Designing an antibody Fv against DNA topoisomerase IV

The surface this antibody covers on DNA topoisomerase IV from Flavobacteriaceae is a set of strands with their neighboring loops and the end of the chain. It mixes aliphatic and aromatic side chains with polar and charged ones. All structures and binding outcomes here are computed predictions, and none comes from an experiment.

The target, possibly a single domain of the enzyme: MSFKEGHFKTYLGERKDSSNLYRTKDLQIEYYRNQTDTFHIHWISNFEYELLKVNPKSKLDSIPFKVRITAIKNNYYKFRGAYQGSDFIQTGTTHIIQE

The starting Fv: VH: EVQLQQSGPELVKPGASVKMSCKASGYTFTIFFMHWVKQKPGQGLEWIGYIDPSDGYTKYNEKFKGKATLTSDKSSSTAYMELSSLTSEDSAVYYCARGLTFAYWGQGTLVTVSA VL: DIVMTQSPATLSVTPGDRVSLSCRASQSILIPLHWYRQKSHESPRLLIKYATKLRSGIPSRFSGSGSGSDFTLSINSVEPEDVGVYYCQNGNYYPWTFGSGTKLEIK

Predicted structure:
Amino acid sequence: MSFKEGHFKTYLGERKDSSNLYRTKDLQIEYYRNQTDTFHIHWISNFEYELLKVNPKSKLDSIPFKVRITAIKNNYYKFRGAYQGSDFIQTGTTHIIQE
Amino acid sequence: EVQLQQSGPELVKPGASVKMSCKASGYTFTIFFMHWVKQKPGQGLEWIGYIDPSDGYTKYNEKFKGKATLTSDKSSSTAYMELSSLTSEDSAVYYCARGLTFAYWGQGTLVTVSA
Amino acid sequence: DIVMTQSPATLSVTPGDRVSLSCRASQSILIPLHWYRQKSHESPRLLIKYATKLRSGIPSRFSGSGSGSDFTLSINSVEPEDVGVYYCQNGNYYPWTFGSGTKLEIK
């Protein structure tokens, strides 16, 4: 529930830098460095969602990125994500931020 | 309570530089970007750029590259902006503002460039 | 750079009036469009984020609508405290840009 809308930070893998997110029911806006990207977000369940870039600019952008939440803590979750059809798994954490 | 406290007004001569500060309190300084915004007297708002205090990354509006330099100090929770080679066009109030949606603003620093 | 065009430049109203302030982007910015009010001698104050989300603590008489390139801030019954200059802001594509403002005043 608290992870479906609002402001978040995401850390990929063991990286120390983060992206900032704003989520609505159907969109996720991501801010990283000099880029802003918007994705359709579709929740398959309380623990699984997929992202598809609104204005894709490459073949990869046109492939859904599927995310599975693997652990939930008080103010963050751990996840595993992959592009549909890929065997590369991206892990990370997403943290609630009170703007 | 979140507060952004900016340094006091500056009266400076053309060609000089000025460095102003924005001290943050009431939150973890490194979590949010710090943005800077210019407002000339009686005019609208112009975005200058931001700094990410967590790693020092900066992004500038191209109009302000070479004019403004953004830095921060984690230990004092303070963001800084330096304006160089001042001209009368730099006379304005300069605000710091936190985050992606500017929910919190400093009170502004008035810079007056006068011969 | 995305140009944000606000209209009208000045809006003179009577308390209780319903008003709408227009903001148009020169190209689509999707939903990161934010509205601020600035009263005389004060810092801007965020009213609405992402086109439609009212900031906590802002009176419910304020609302926002639109997406893409055409956005509206509405006040359904103006109060005297609502006087000030209203700015919209592109919060999507860099550089972030503000509209020139709509001044709301009481007759």

Numbering runs sequentially along each chain and follows no antibody scheme. Target H7, K9, N20, Y22, L27, I29, Y31, T36 and T38 lie in strands, while target D17, R33, N34, V54 and the terminal I97 to E99 lie in loops. Binder residues are labeled heavy or light. Each design is made from, and compared with, the template, meaning the best design so far.

1. Heavy I31→T changes a CDR-H1 residue that rests against target K9 and hydrogen-bonds to it through the backbone. Predicted engagement of the target is essentially unchanged, so the starting Fv remains the template. Threonine keeps both contacts, probably because it is also β-branched and the backbone bond needs no particular side chain.

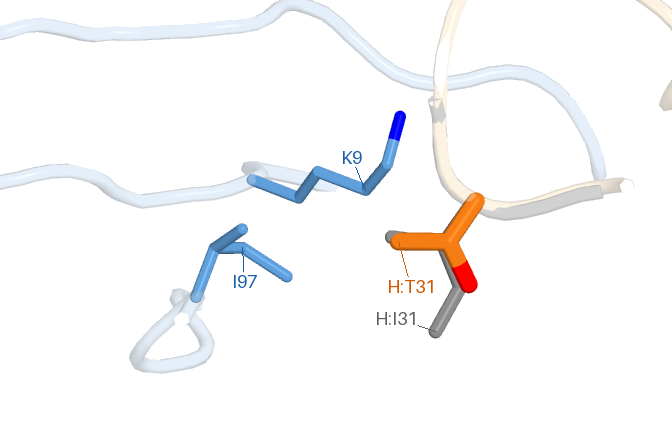
Heavy I31→T beside target K9 and I97, with the old side chain in gray, the new one in orange and target residues in blue. Here and below, any dashes link polar atoms that lie close in one sampled model; the discussion ignores those that don't recur across predictions.

2. Heavy Y57→W enlarges a CDR-H2 ring that lies against target R33. The computed effect on binding is neutral, and the template stays. Tryptophan covers the same arginine, and elsewhere heavy L100 picks up a contact with target N20. The extra ring area seems to offer little that tyrosine does not already supply.

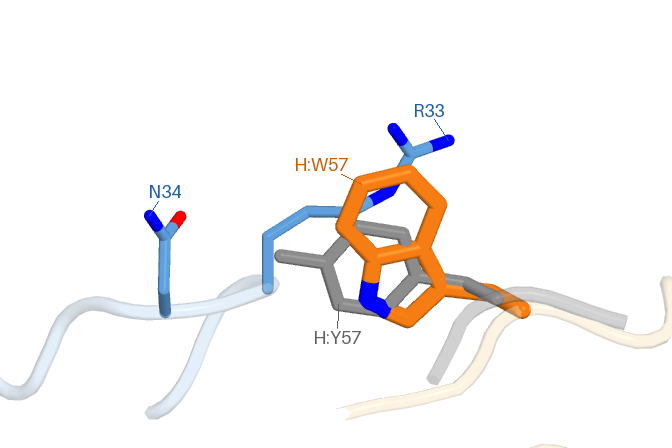
Heavy Y57→W with target R33 and N34.

3. Light W96→R puts a flexible, charged side chain in CDR-L3, where tryptophan sits against target Y31. This variant is predicted to bind far less avidly than the template and is dropped. The Fv can no longer be placed reliably on the target, so there are no new contacts to read. A reasonable inference is that target Y31 needs a broad, mostly nonpolar partner, and that a charge is costly to bury there.

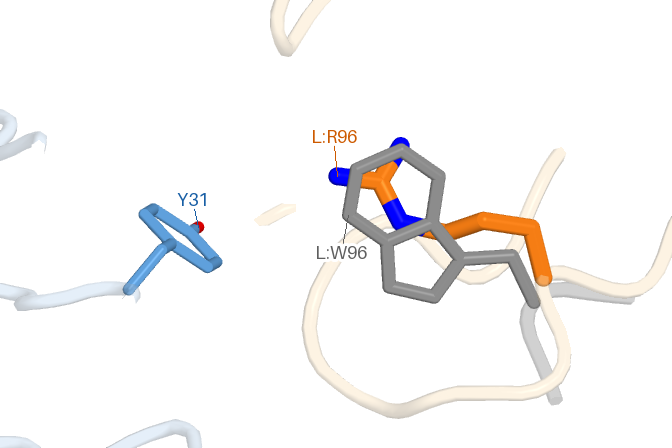
Light W96→R with target Y31.

4. Heavy F33→R replaces a CDR-H1 phenylalanine that only grazes target N20. Bearing this substitution, the binder is predicted to bind more strongly, and it becomes the template. The new arginine hydrogen-bonds to the backbone of target R33. The bond need not be the cause, though: the gain may come from removing a bulky nonpolar ring that does little in a polar spot.

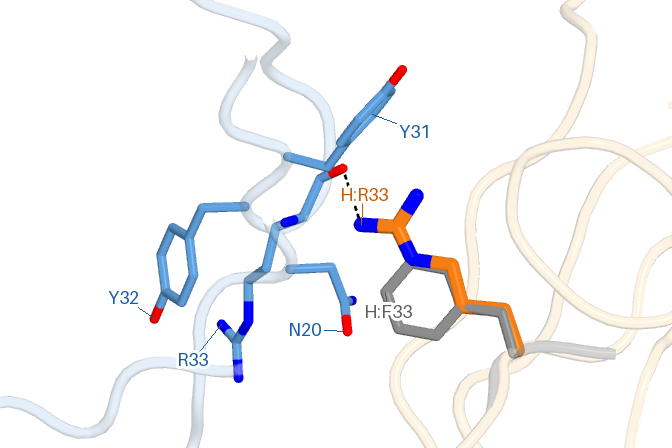
Heavy F33→R among target N20, Y31, Y32 and R33.

5. Heavy Y104→L alters a CDR-H3 residue in marginal contact with target E99. Modelled engagement holds about level, and the substitution is not carried forward. Leucine makes no consistent contact with the target, which suggests that the tyrosine's glancing touch contributes little.

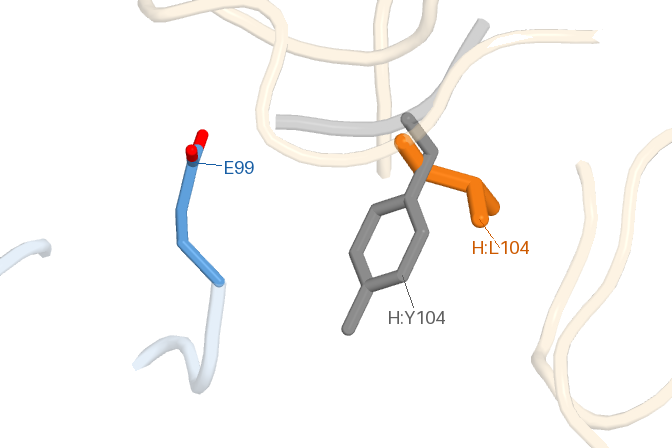
Heavy Y104→L with target E99.

6. Light I31→Y puts an aromatic ring in CDR-L1, where isoleucine nestles against target L27 and I29. The predicted effect on binding is detrimental, so isoleucine stays. Tyrosine still meets target L27 and reaches target T38, but it leaves target I29. A compact aliphatic side chain likely fits this pair of nonpolar strand residues better than a long, flat ring does.

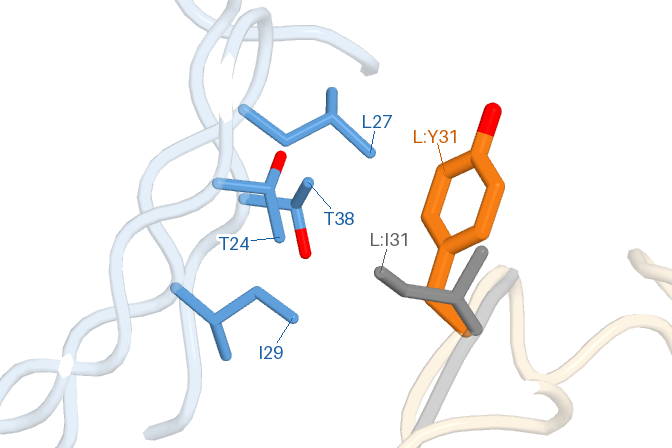
Light I31→Y with target T24, L27, I29 and T38.

7. Heavy R33→P removes the recently adopted arginine, which hydrogen-bonds to the backbone of target R33. The variant is expected to bind about as well as the template, which keeps its arginine. Proline lacks the bond and only brushes target N20, while heavy D55 ends up near the like-charged target D17. Since the bond appears dispensable, the gain in design 4 probably owes more to losing phenylalanine than to acquiring arginine.

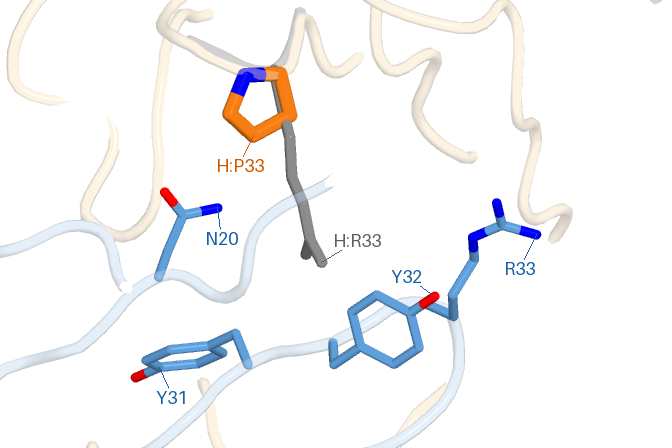
Heavy R33→P among target N20, Y31, Y32 and R33.

8. Heavy T101→P changes the CDR-H3 threonine that hydrogen-bonds to target E99. With proline here, the binder is predicted to bind far less strongly, and the design is set aside. No dependable bound arrangement emerges. Proline has neither a hydroxyl nor a backbone NH to offer a carboxylate, and it restricts the loop's shape, so either lost bonding or distortion could be responsible.

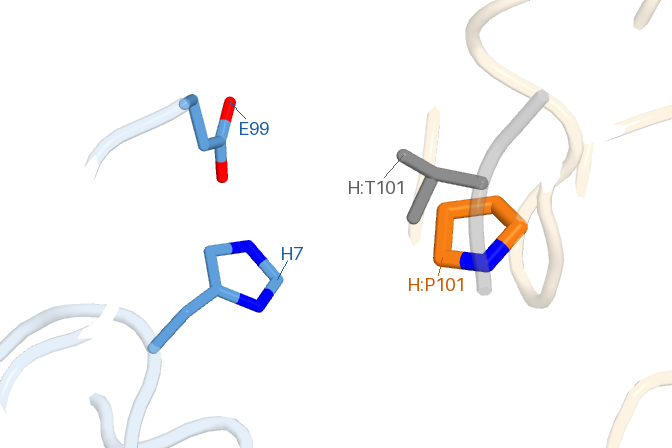
Heavy T101→P with target H7 and E99.

9. Heavy Y57→L swaps the ring lying against target R33 for an aliphatic side chain. Computed engagement persists much as before, and the template is unchanged. Leucine touches target R33 and N34. Elsewhere, heavy L100 settles against target E99 and light Y50 against target H7, while heavy I31 loses its packing with target K9. Taken with design 2, this suggests that several sizeable side chains can cover the target arginine, aromatic or not.

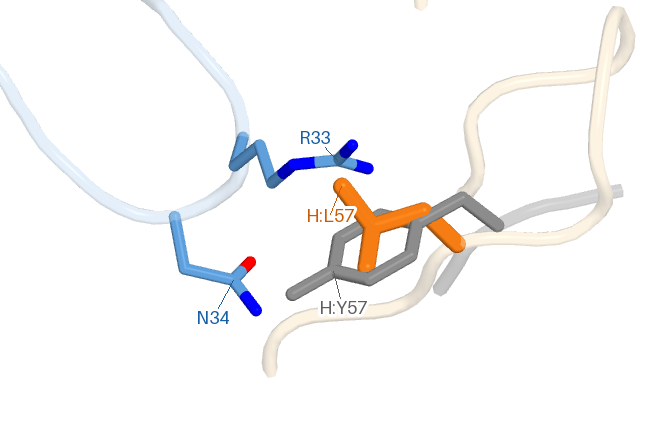
Heavy Y57→L with target R33 and N34.

10. Heavy F32→Y/D55→E/G99→T alters all three heavy CDRs. In the template, heavy F32 leans on target I97 and E99, heavy D55 forms a salt bridge with target R33, and heavy G99 just reaches target E99. The combined effect on predicted binding is severely detrimental, and none of the substitutions is kept. Heavy Y32 contacts target I97 and Q98, bonding to the latter's backbone. Heavy E55 retains the salt bridge but presses against the acidic target D17, and heavy T99 grazes target N20. Heavy L100 gains contact with target H7, and light K49 meets target E99 in a salt bridge. However, heavy L100 loses its backbone bond to target E99, heavy R33 its bond to target R33, and heavy I31 its packing with target K9. Charge repulsion or a shifted target terminus could explain the loss, but no single substitution can be blamed.

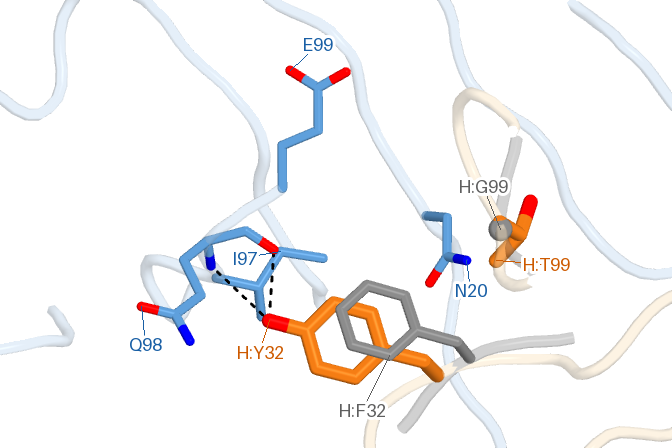
Heavy F32→Y/G99→T with target N20, I97, Q98 and E99.

11. Light K49→E reverses the charge of a framework residue that hydrogen-bonds to target H7. The variant is expected to bind less avidly than the template, so lysine remains. Glutamate scarcely reaches the histidine. Light R55 gains a salt bridge with target E99, but heavy L100 and T101 both lose their hydrogen bonds to that residue. The added negative charge may push the acidic terminus out of its seat on CDR-H3, at a cost the new salt bridge does not repay.

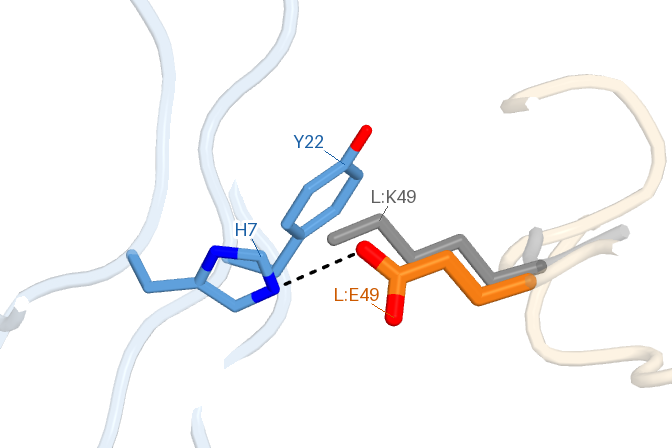
Light K49→E with target H7 and Y22.

12. Light L30→Y replaces a CDR-L1 leucine that contacts target T38 and V54 in the template. Carrying tyrosine, the binder has about the same predicted binding strength, and leucine is retained. The ring keeps only the target V54 contact, and light Y50 comes off target I29. This position seems tolerant, although the contacts do not explain why those losses cost so little.

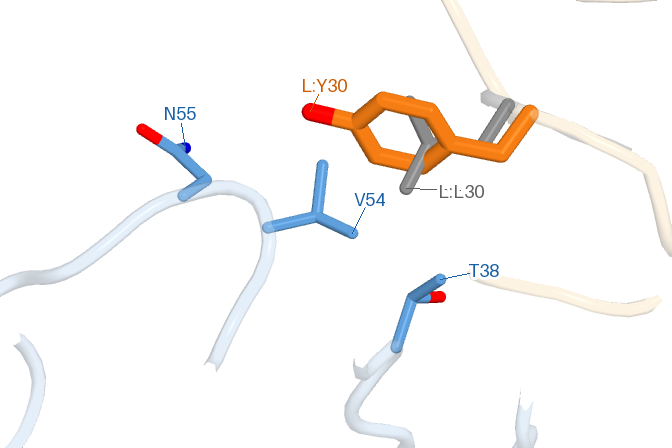
Light L30→Y with target T38, V54 and N55.

13. Light I31→E introduces an acid where isoleucine sits against target L27 and I29. Predicted engagement wanes sharply, and the template stands. Glutamate touches only target L27. Like tyrosine in design 6, it gives up target I29, and the larger loss plausibly reflects the added cost of stripping water from a carboxylate beside nonpolar side chains.

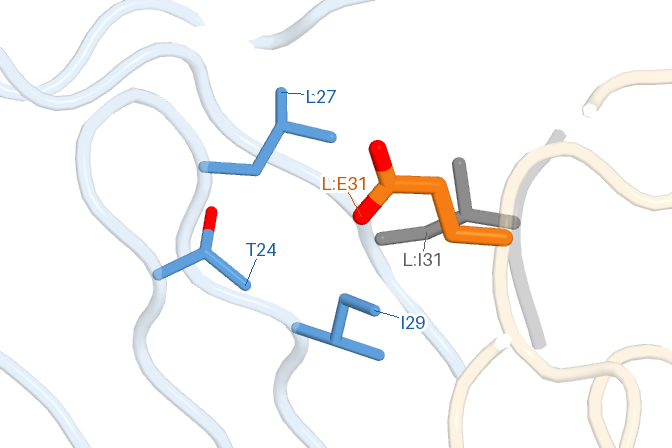
Light I31→E with target T24, L27 and I29.

14. Heavy Y57→R/Y104→N comes together with light I31→F. Beforehand, heavy Y57 covers target R33, heavy Y104 skims target E99, and light I31 contacts target L27 and I29. The modelled effect on binding is strongly unfavorable, and all three are discarded. The complex has no trustworthy geometry to inspect. An arginine facing target R33 may be repelled, and phenylalanine may share tyrosine's poor fit at light 31, but this design cannot separate the causes.

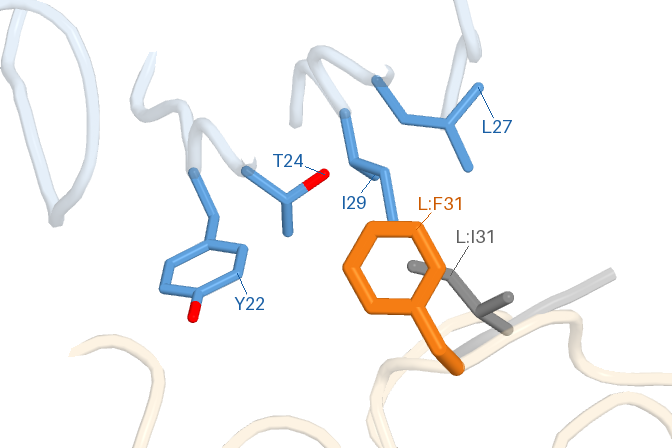
Light I31→F with target Y22, T24, L27 and I29.

15. Light Y50→S shrinks a CDR-L2 tyrosine that lies across target Y22, I29 and Y31 and hydrogen-bonds to the last of these. The variant is predicted to bind much less avidly than the template and is not kept. Its position on the target is left uncertain. Serine has a hydroxyl but lacks the ring's reach and area, so it probably leaves a gap over this aromatic and aliphatic patch.

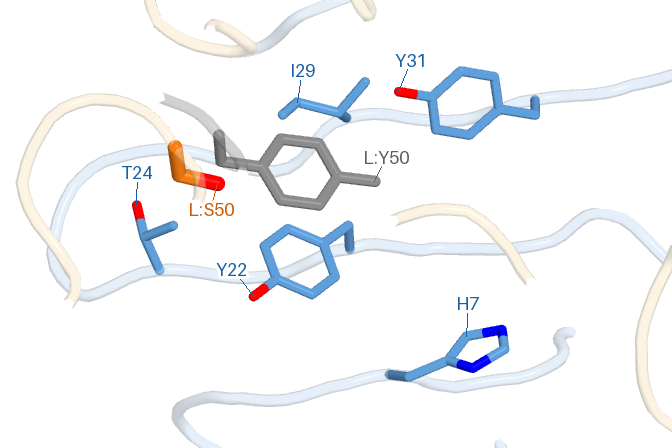
Light Y50→S among target H7, Y22, T24, I29 and Y31.

16. Light G91→V adds a side chain in CDR-L3, where glycine makes only faint contact with target Y31. Bearing valine, the binder is computed to bind more strongly, and this becomes the template, with heavy R33 still in place. The backbone of light V91 hydrogen-bonds to target Y31, while light Y50 loses its own bond to that residue. Light Y94 also gains a bond to the backbone of target R33. Since neither new bond uses the valine side chain, it may help indirectly, by steadying the loop in a suitable shape.

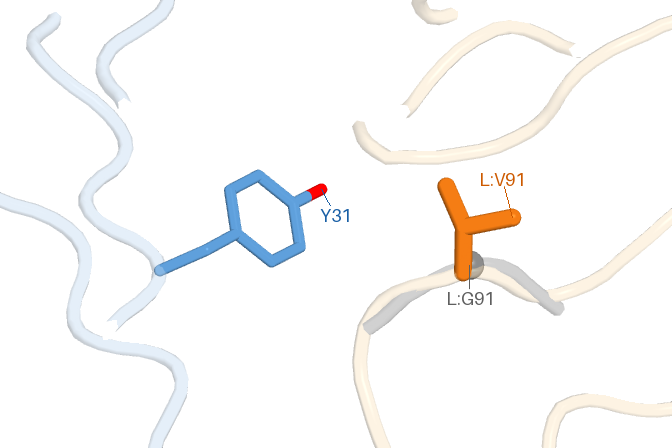
Light G91→V with target Y31.

17. Heavy R33→Q/L100→I comes together with light P32→S. In the template, heavy R33 bonds to the backbone of target R33. Heavy L100, in CDR-H3, contacts target N20 and Y31 and makes a backbone bond to target E99, while light P32, in CDR-L1, rests on target I29. Predicted engagement intensifies, and all three substitutions are adopted. Heavy I100 keeps leucine's contacts and adds target H7, whereas heavy Q33 only brushes target N20 and light S32 skims target I29 and Y31. Heavy F32 gains packing with target Q98, heavy T101 does so with target E99, and heavy Y57 bonds to the backbone of target N34. Light N92 and Y94 lose their bonds to target T36 and R33, respectively. A snugger heavy-chain fit is a plausible reason, but no substitution can be credited alone.

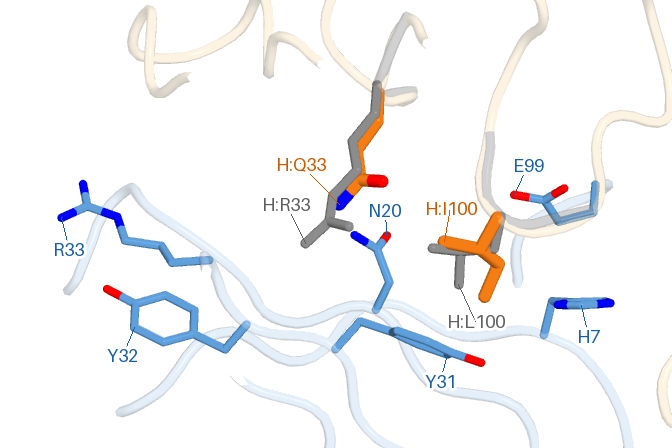
Heavy R33→Q/L100→I among target H7, N20, Y31, Y32, R33 and E99.

Design 17 is the best overall, with a confidently modelled interface and predicted binding far better than that of the starting Fv. Its net substitutions are heavy F33→Q/L100→I and light P32→S/G91→V.

Its sequence: VH: EVQLQQSGPELVKPGASVKMSCKASGYTFTIFQMHWVKQKPGQGLEWIGYIDPSDGYTKYNEKFKGKATLTSDKSSSTAYMELSSLTSEDSAVYYCARGITFAYWGQGTLVTVSA VL: DIVMTQSPATLSVTPGDRVSLSCRASQSILISLHWYRQKSHESPRLLIKYATKLRSGIPSRFSGSGSGSDFTLSINSVEPEDVGVYYCQNVNYYPWTFGSGTKLEIK

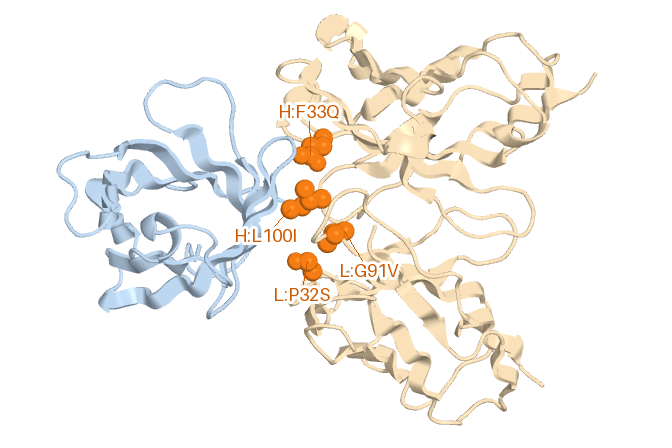
The whole final complex, with the target in pale blue, the binder in pale orange and the side chains that differ from the start as orange spheres.

For this target, the predictions favor nonpolar cover over the strands. That means large aromatics at light 50 and 96 around target Y22, I29 and Y31, and a compact aliphatic residue at light 31 against target L27 and I29. Valine is preferred to glycine at light 91, and in the final model both its backbone and light Y50 hydrogen-bond to target Y31.

Around that patch, the predictions favor polar partners. Heavy T101 and the backbone of heavy I100, whose aliphatic side chain covers target H7, N20 and Y31, hold target E99, joined in the final model by heavy R98. Light K49 bonds to target H7, and heavy D55 pairs with target R33. Heavy 33 appears to do better without phenylalanine, while heavy 31, 57 and 104 and light 30 accept the uncharged replacements tried singly.

The predictions argue against charge at light 31 or 96, a ring at light 31, a small residue at light 50, an acid at light 49 and proline at heavy 101. More generally, they disfavor changes that break CDR-H3's hydrogen bonds to target E99, even when a new salt bridge forms in exchange.